On the face of the target considered here, one phenylalanine stands out: an aromatic side chain on a strand, with polar loops on one side and an acid-rich helix on the other. The target is the catalytic domain of a formamidopyrimidine-DNA glycosylase from the FCB group of bacteria, a family of enzymes that removes oxidised bases from DNA. The binder is a nanobody, a single antibody domain that makes most of its contacts through three loops, CDR1 to CDR3. Everything below, structures and effects on binding alike, is computed; nothing has been measured at the bench.

Target sequence: MELPEMTRIGGQLKEELLSKSFTELIFTDKVNKLAEWGFINLRQCDITGSKITNVRSNGHYVFIEMESGFSLVFGDLVGKILYHKKKEDISAKFTLAFVLSDNSVLTFHTSLYGYAIALTQEEIDEHKYIGHSGISPLDN
Starting binder sequence: QVQLVESGGGLVQAGGSLRLSCAASGFTSSPKYMAWYRQAPGKEREWVAAILPKSGELKYADSVKGRFTISRDNAKNTVYLQMNSLKPEDTAVYYCYVFSYGSYWGQGTQVTVSA

The predicted pose of the binder on its target:
């Protein structure tokens, strides 16, 4: 996903997600391989039940910050991130879905690579790629 | 294997205090995140307070800020939740949560705050 696109998605998600919380995650089988590759940890790390306090972007990644101190991080994906006001509005395939406290849904889809990972700020600061503008696991 | 055992719950009148404990055992590595959650009847489980062990940073939900204090005894691998000025709205099962390279939940301890 290109830099302007991640910034645009970050701005849209900030408008839609503030003060909501995740209540349920819906996984597809594709999550298993992405988790094995280190792109997703959401079966292991529970992000439900905490209020979203901010959404920001560093151009490559979007950070959904929660009161708990976890951030849900999206980036480096070959696909799309879509917000739906209702579950029934979902018409496209997804790799995993995030149900919000008002029953709206965020869908994450990738055909190849992509982060959908929960990290604390300490983990973000130490991450080789996510905390560092201009560096990507796809740069080589 | 990792076990989390909560204790210290009970019945208390509004305005009272309780101290919850979570004894953690079976670690092979240091926890990355330690927290308390609660779940009231008919409601979704909600985050209450956390410690980030590396920095020592403490975080609280707005609903408990100024009334609850989370702390840790590293030597005993024990996490505490001091709950002061309790309200009937604080009635819930309180769960200890630890994240390391996986999520670990305790079985919960009941806190009931009567009017």
């Amino acid at each position: 996903m290109e830099l302007p696109e991640m910034t645009r998605i970050g701005g849209q998600l900030k408008e839609e997600l503030l003060s909501k919380s995740f209540t349920e995650l819906i996984f597809t089988d594709k999550v298993n391989k992405l988790a094995e590759w280190g792109f997703i940890n959401l079966r292991q790390c529970d992000i439900t039940g905490s209020k979203i306090t901010n959404v920001r972007s560093n151009g490559h990644y979007v950070f959904i910050e929660m009161e708990s101190g976890f951030s849900l991080v999206f980036g480096d994906l070959v696909g799309k991130i879509l917000y739906h006001k209702k579950k029934e509005d979902i018409s496209a395939k997804f790799t995993l879905a995030f149900v919000l406290s008002d029953n709206s849904v965020l869908t994450f889809h990738t055909s190849l690579y992509g982060y959908a990972i929960a990290l604390t700020q300490e983990e973000i600061d130490e991450h080789k790629y996510i905390g560092h503008s201009g560096i990507s696991p796809l740069d080589n | 294997q990792v076990q989390l055992v909560e204790s210290g719950g009970g019945l208390v009148q509004a305005g009272g205090s309780l101290r919850l404990s979570c004894a953690a055992s079976g670690f092979t590595s240091s926890p990355k995140y330690m927290a308390w959650y609660r779940q009231a009847p008919g409601k979704e489980r909600e985050w209450v307070a956390a410690i980030l062990p590396k920095s020592g940073e403490l975080k609280y939900a707005d609903s408990v800020k100024g009334r609850f204090t989370i702390s840790r005894d590293n030597a005993k691998n024990t996490v505490y939740l001091q709950m002061n000025s309790l309200k009937p709205e604080d009635t819930a099962v309180y769960y200890c949560y630890v994240f390391s390279y996986g999520s670990y939940w305790g079985q919960g301890t009941q806190v009931t705050v009567s009017a």

Residues are numbered sequentially along each chain. The phenylalanine is F70 of the target. Near it lie the loop residues Q44, C45 and D46, the strand-edge residue S68, and the helix acids E122, E123 and E126. Each mutant is built on the best design so far, and its replacements are carried forward only if predicted binding improves.

## Mutant 1: Y97->F

Binder Y97, in CDR3, packs on target D46, and its side chain hydrogen-bonds to the D46 backbone. The replacement removes only the hydroxyl. The complex formed by the target and the binder bearing Y97->F is likely much looser than with the best design so far, so Y97 stays. F97 turns to pack on F70, and binder W47 loses its backbone hydrogen bond with G49. The probable reason is that phenylalanine has no hydroxyl with which to replace the lost hydrogen bond.

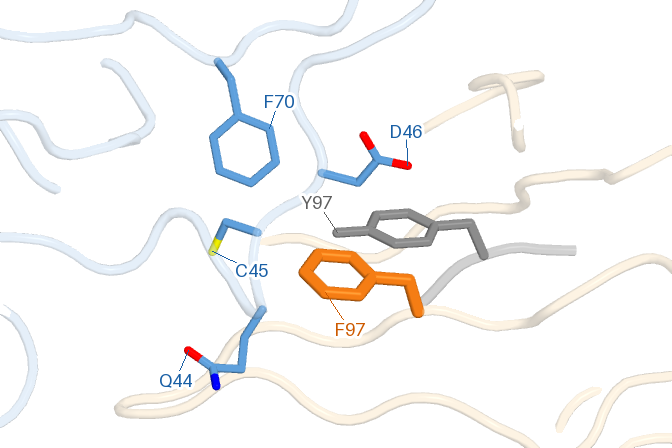
Y97->F near target residues Q44, C45, D46 and F70, with the old side chain in gray, the new one in orange and the target in blue. Each close-up shows one of several predicted models, with close polar atoms joined by dashes; the text counts only contacts that most of the models share.

## Mutant 2: Y33->G

Y33, in CDR1, lies across S68 and F70, and its side chain hydrogen-bonds to the S68 backbone. Glycine has no side chain at all. In the Y33->G variant, the bond with the target is predicted to be weaker than in the best design so far, and Y33 is kept. G33 makes no lasting contact. Binder L52 now reaches F70 and R45 bonds to T48, but K32 loses its salt bridge with E123. These gains presumably do not make up for the missing aromatic ring.

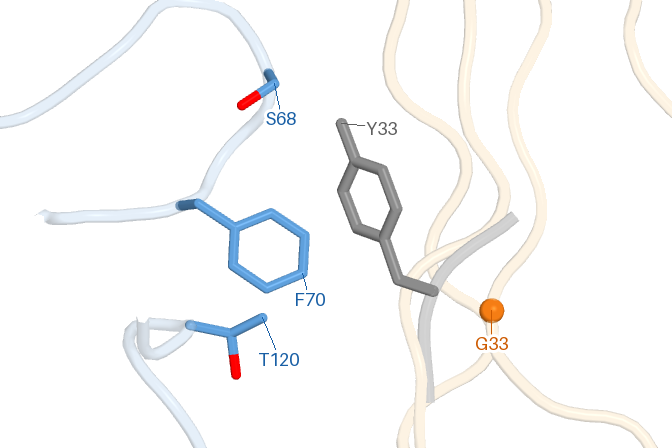
Y33->G near target residues S68, F70 and T120.

## Mutant 3: F99->L

F99, in CDR3, packs on Q44, C45 and F70. Leucine is also hydrophobic, but smaller and not aromatic. Under the F99->L variant, interaction with the target is predicted to be favoured, and L99 is carried forward. L99 still packs on C45 and F70 but no longer on Q44. The contacts alone do not explain the gain, since the list grows shorter.

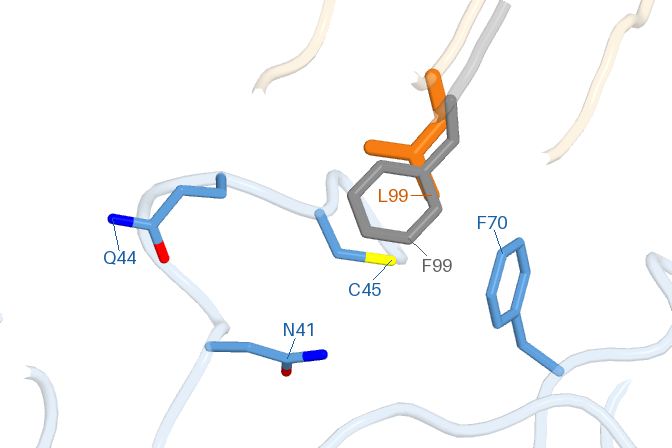
F99->L near target residues N41, Q44, C45 and F70.

## Mutant 4: S55->K/S103->W

S55, in CDR2, bonds to E122 through both its backbone and its side chain. S103, in CDR3, pairs backbone to backbone with Q44, while its side chain bonds to the backbones of Q44 and D46. Carrying S55->K/S103->W, the binder is expected to attach to the target far less firmly, and both serines stay. Neither new side chain can be placed reliably. Tryptophan may simply be too large for the space serine fills, though the pair does not show which replacement does the harm.

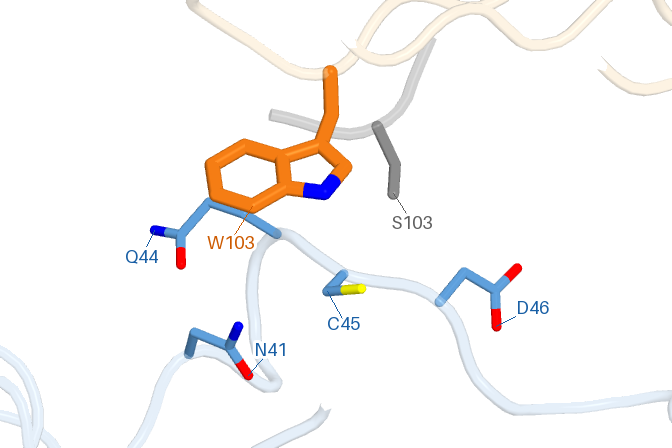
S103->W near target residues N41, Q44, C45 and D46.

## Mutant 5: S55->M/S103->Y

The same two serines change again, this time to a flexible hydrophobic residue and an aromatic one. At stake are the bonds of S55 to E122 and those of S103 to Q44 and D46. The interface with the target after S55->M/S103->Y is, by prediction, much less stable, and the serines remain. M55 finds no steady partner, and Y103 packs on Q44 without the former hydrogen bonds. Methionine cannot hydrogen-bond to E122 through its side chain as serine does, which may be part of the cost.

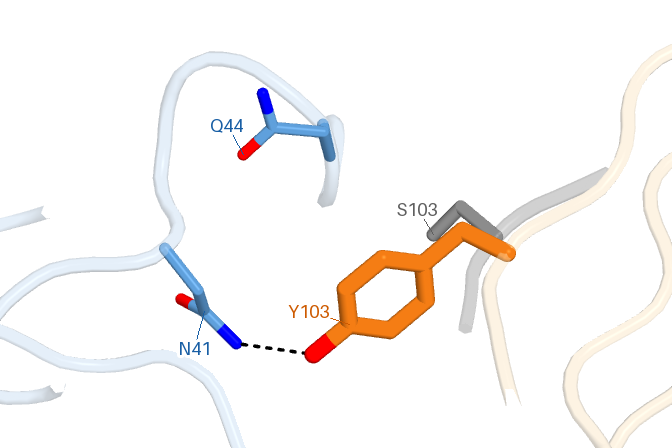
S103->Y near target residues N41 and Q44, with the old binder laid onto the new pose.

## Mutant 6: Y97->F/L99->I

Y97 holds the D46 backbone, and L99 packs on C45 and F70. Isoleucine keeps the hydrophobic character of leucine but branches closer to the backbone. Applied to the best design so far, Y97->F/L99->I is predicted to disfavor binding, so Y97 and L99 stay. F97 shifts to C45, I99 keeps only F70, and Y33 no longer packs on S68. The missing hydroxyl at 97 again offers a likely reason, but the share due to isoleucine is unknown.

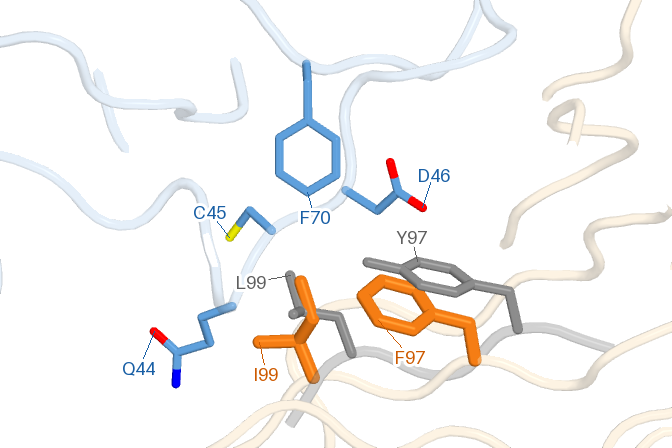
Y97->F/L99->I near target residues Q44, C45, D46 and F70.

## Mutant 7: Y33->R/G102->D

Y33 covers S68 and F70, while G102, in CDR3, only just comes near Q44. The replacements bring in a positive and a negative charge. The complex formed by the target and the binder bearing Y33->R/G102->D is likely much looser than with the best design so far, and neither is kept. Neither side chain has a dependable predicted position. One plausible reason is that charged arginine is a poor stand-in for an aromatic ring against F70.

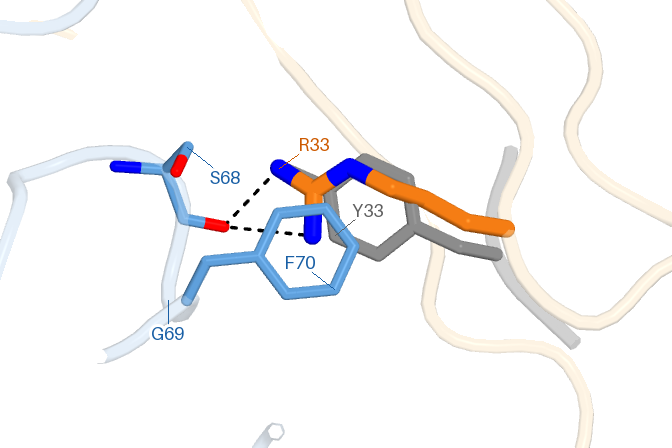
Y33->R near target residues S68, G69 and F70.

## Mutant 8: Y33->N

Here Y33 alone is replaced, its hydrogen bond to the S68 backbone and its packing on S68 and F70 giving way to a small polar side chain. In the Y33->N variant, the bond with the target is predicted to be much weaker than in the best design so far, and tyrosine stays. The position of N33 is uncertain. Asparagine can hydrogen-bond, but it lacks a hydrophobic surface to cover F70, which probably matters.

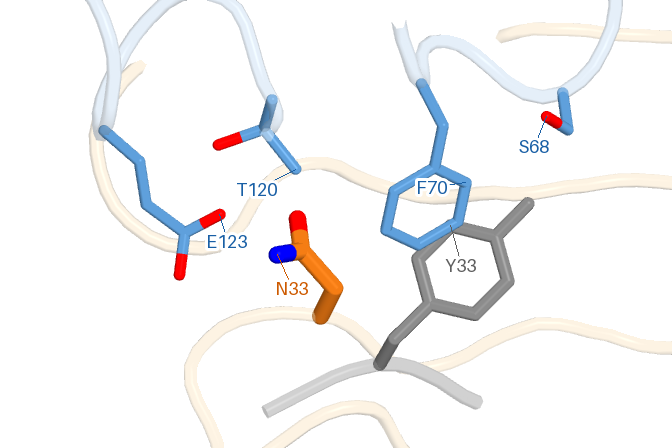
Y33->N near target residues S68, F70, T120 and E123.

## Mutant 9: Y101->F/G102->L

Y101 and G102 are neighbours in CDR3, and both make only marginal contact with Q44. Under the Y101->F/G102->L variant, interaction with the target is predicted to be disfavoured, so both originals remain. Neither F101 nor L102 settles against the target. Nearby, the Y97 side chain bonds to the Q44 backbone and S103 packs on Q44. The contacts do not account for the loss, nor do they separate the two replacements.

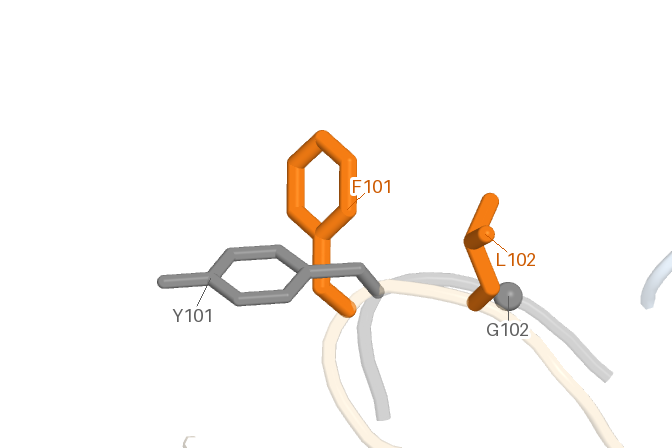
Y101->F/G102->L, with the old binder laid onto the new pose and no target residue close enough to be drawn.

## Mutant 10: S103->T

S103 changes alone, to a residue that keeps the hydroxyl and adds one methyl group. The serine pairs with Q44 through its backbone and bonds to the backbones of Q44 and D46 through its side chain. Carrying S103->T, the binder is expected to attach to the target far less firmly, and serine stays. T103 packs on Q44 and keeps a side-chain bond to its backbone, but the backbone pairing and the link to D46 are gone. The extra bulk probably disturbs a close fit.

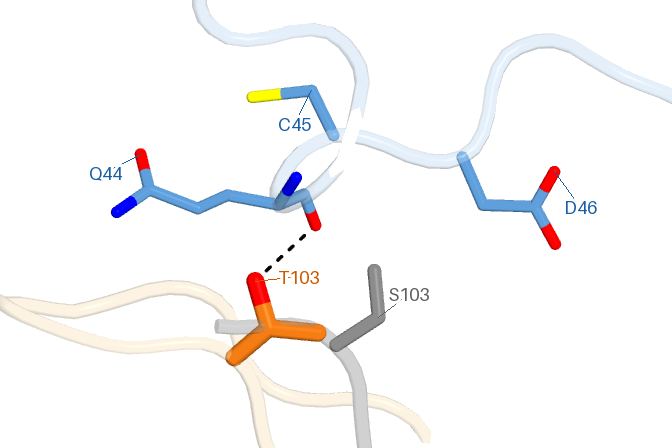
S103->T near target residues Q44, C45 and D46.

## Mutant 11: L52->F/G102->A

L52, in CDR2, only grazes T120 and E122, and G102 is just as marginal beside Q44. The first replacement adds an aromatic ring, the second a single methyl group. The interface with the target after L52->F/G102->A is plausibly more stable, and both are carried forward. F52 packs on G69 and T120, while A102 still barely meets Q44. The larger surface of F52 is the likelier source of the gain, though the two were not tested apart.

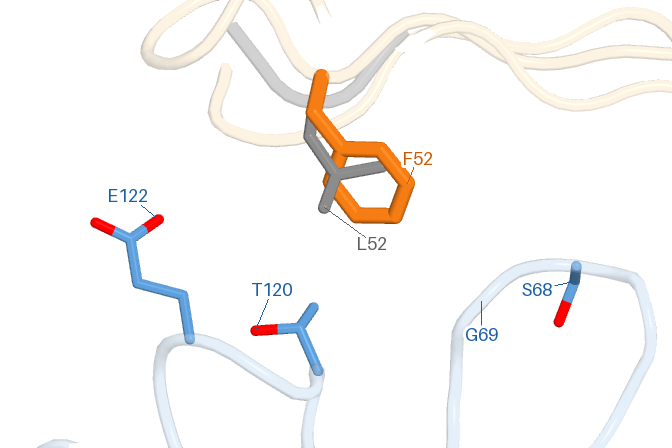
L52->F near target residues S68, G69, T120 and E122.

## Mutant 12: Y33->F/S103->E

Y33 would lose only its hydroxyl, and with it the bond to the S68 backbone. S103, paired with Q44, would become a longer, negatively charged residue. Applied to the best design so far, Y33->F/S103->E is predicted to disfavor binding strongly, so Y33 and S103 stay. Neither new side chain is placed with confidence. A negative charge brought near target D46 would be expected to be repelled, but the pair leaves the blame undivided.

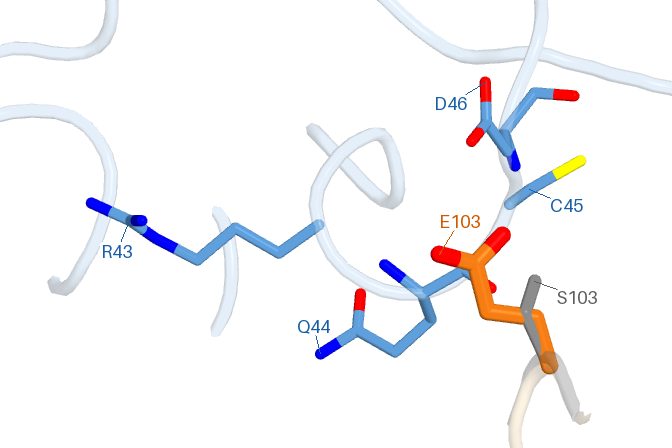
S103->E near target residues R43, Q44, C45 and D46, with the variant laid onto the earlier design's pose.

## Mutant 13: Y33->A

Y33 is cut back to a single methyl group, which cannot make the hydrogen bond to the S68 backbone. The complex formed by the target and the binder bearing Y33->A is likely looser than with the best design so far, and tyrosine is retained. A33 still touches F70, and F52 now leans on F70 as well. This partial cover probably falls short of what the whole tyrosine supplies.

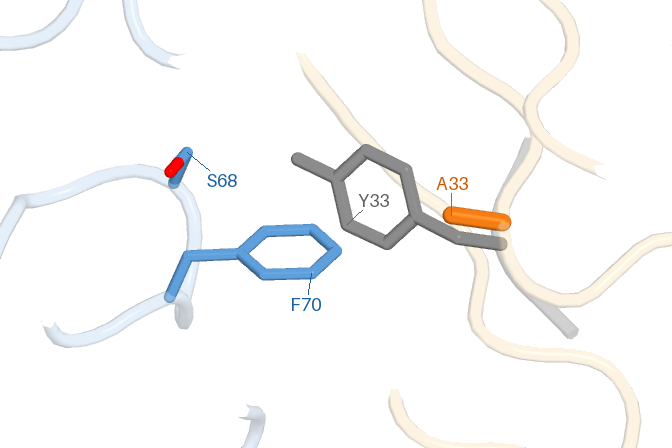
Y33->A near target residues S68 and F70.

## Mutant 14: K32->H/Y33->W

K32, in CDR1, forms a salt bridge with E123, next to Y33 on S68 and F70. Histidine is only partly charged at neutral pH, and tryptophan is larger than tyrosine. In the K32->H/Y33->W variant, the bond with the target is predicted to be much weaker than in the best design so far, so both originals stay. Neither new residue has a trustworthy position. A weakened attraction to E123 may contribute, but the pair cannot show how much.

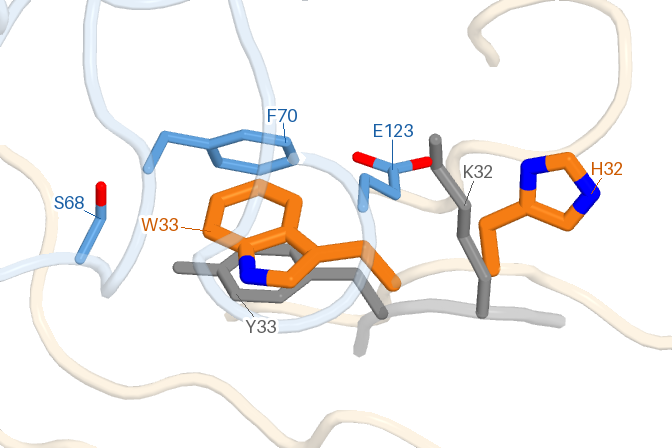
K32->H/Y33->W near target residues S68, F70 and E123.

## Mutant 15: Y33->F/Y97->F

Two tyrosines lose their hydroxyls together: Y33, bonded to the S68 backbone, and Y97, bonded to the D46 backbone. Under the Y33->F/Y97->F variant, interaction with the target is predicted to be strongly disfavoured, and both tyrosines remain. F33 still packs on S68 and F70, whereas F97 hardly meets D46. W105 gains a hydrogen bond to D46. Since the packing at 33 survives, the lost hydrogen bonds are the likely cost.

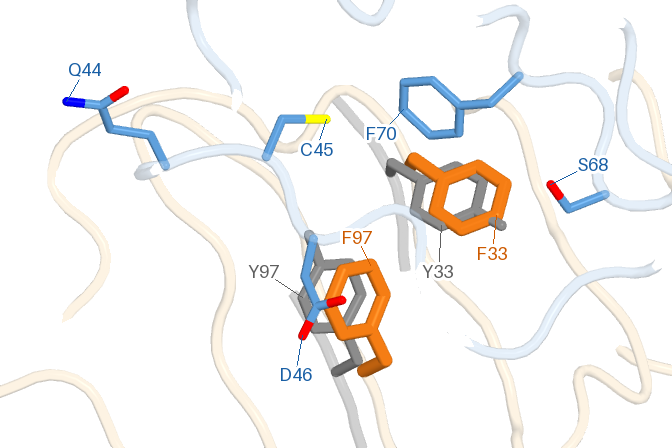
Y33->F/Y97->F near target residues Q44, C45, D46, S68 and F70.

## Mutant 16: K32->R/Y33->W

The K32 salt bridge with E123 is now offered to another positively charged residue, while Y33 again becomes tryptophan. Carrying K32->R/Y33->W, the binder is expected to attach to the target far less firmly, and neither replacement is kept. Yet R32 keeps the salt bridge, and W33 keeps both its packing and its bond to the S68 backbone. The one listed loss is the backbone pairing of S103 with Q44. The bulk of tryptophan may disturb the surroundings, but the contacts do not settle the matter.

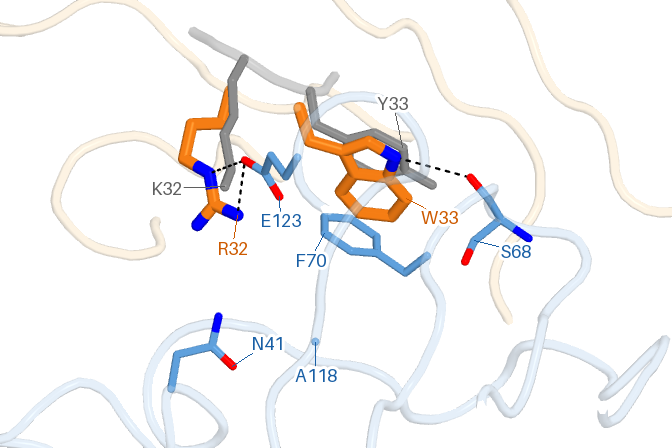
K32->R/Y33->W near target residues N41, S68, F70, A118 and E123.

## Mutant 17: L99->Y/A102->T

L99 packs on C45 and F70, and A102 scarcely meets Q44. The replacements bring an aromatic ring with a hydroxyl to 99 and a small polar residue to 102. The interface with the target after L99->Y/A102->T is plausibly more stable, and both are carried forward. Y99 keeps C45 and F70 and adds packing and a hydrogen bond to E123, while T102 packs on Q44. W105 also bonds to D46. The added contacts probably explain the gain, without dividing it between the two.

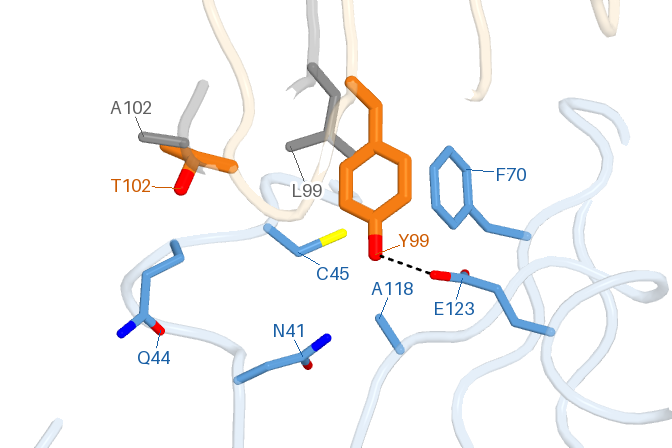
L99->Y/A102->T near target residues N41, Q44, C45, F70, A118 and E123.

## The final design

The overall best design differs from the start by L52->F, F99->Y and G102->T, and its predicted binding is far stronger.

Final binder sequence: QVQLVESGGGLVQAGGSLRLSCAASGFTSSPKYMAWYRQAPGKEREWVAAIFPKSGELKYADSVKGRFTISRDNAKNTVYLQMNSLKPEDTAVYYCYVYSYTSYWGQGTQVTVSA

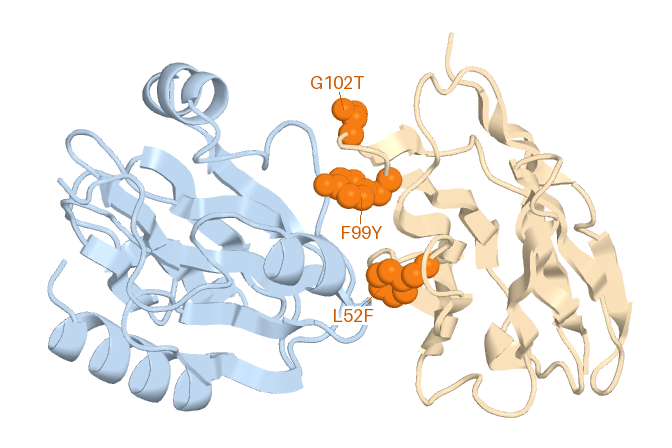
The whole final complex, with the target in pale blue, the binder in pale orange and the side chains that differ from the start as orange spheres.

## What this target wants from a binder

The predictions favor an aromatic side chain with a hydroxyl over F70 and S68. Every replacement of Y33 is predicted to weaken binding, and glycine, asparagine and alanine do so alone. Phenylalanine and tryptophan were tried only alongside other changes, so their own cost is less certain. Y97 is similar: its hydroxyl reaches the D46 backbone, and removing it is costly even by itself.

Position 103 favors serine, small enough to sit close to Q44 and D46. Even threonine alone is predicted to be much worse, and larger or charged residues fare no better in combination. S55 appears useful against E122, but it was never changed without S103.

Position 99 is more tolerant. Leucine improves on phenylalanine, and tyrosine, arriving with T102, does better still by reaching E123. At 52, a broad aromatic residue seems to suit G69 and T120, though it came with a change at 102. There, alanine and threonine appear in improved designs, aspartate and leucine in weakened ones, always with a partner.

Finally, the target's acids suit positive charge: in the final model K54 pairs with E126 and R45 with D46, while K32 packs on E123. The predictions favor keeping these residues, and general chemistry advises against adding negative charge nearby.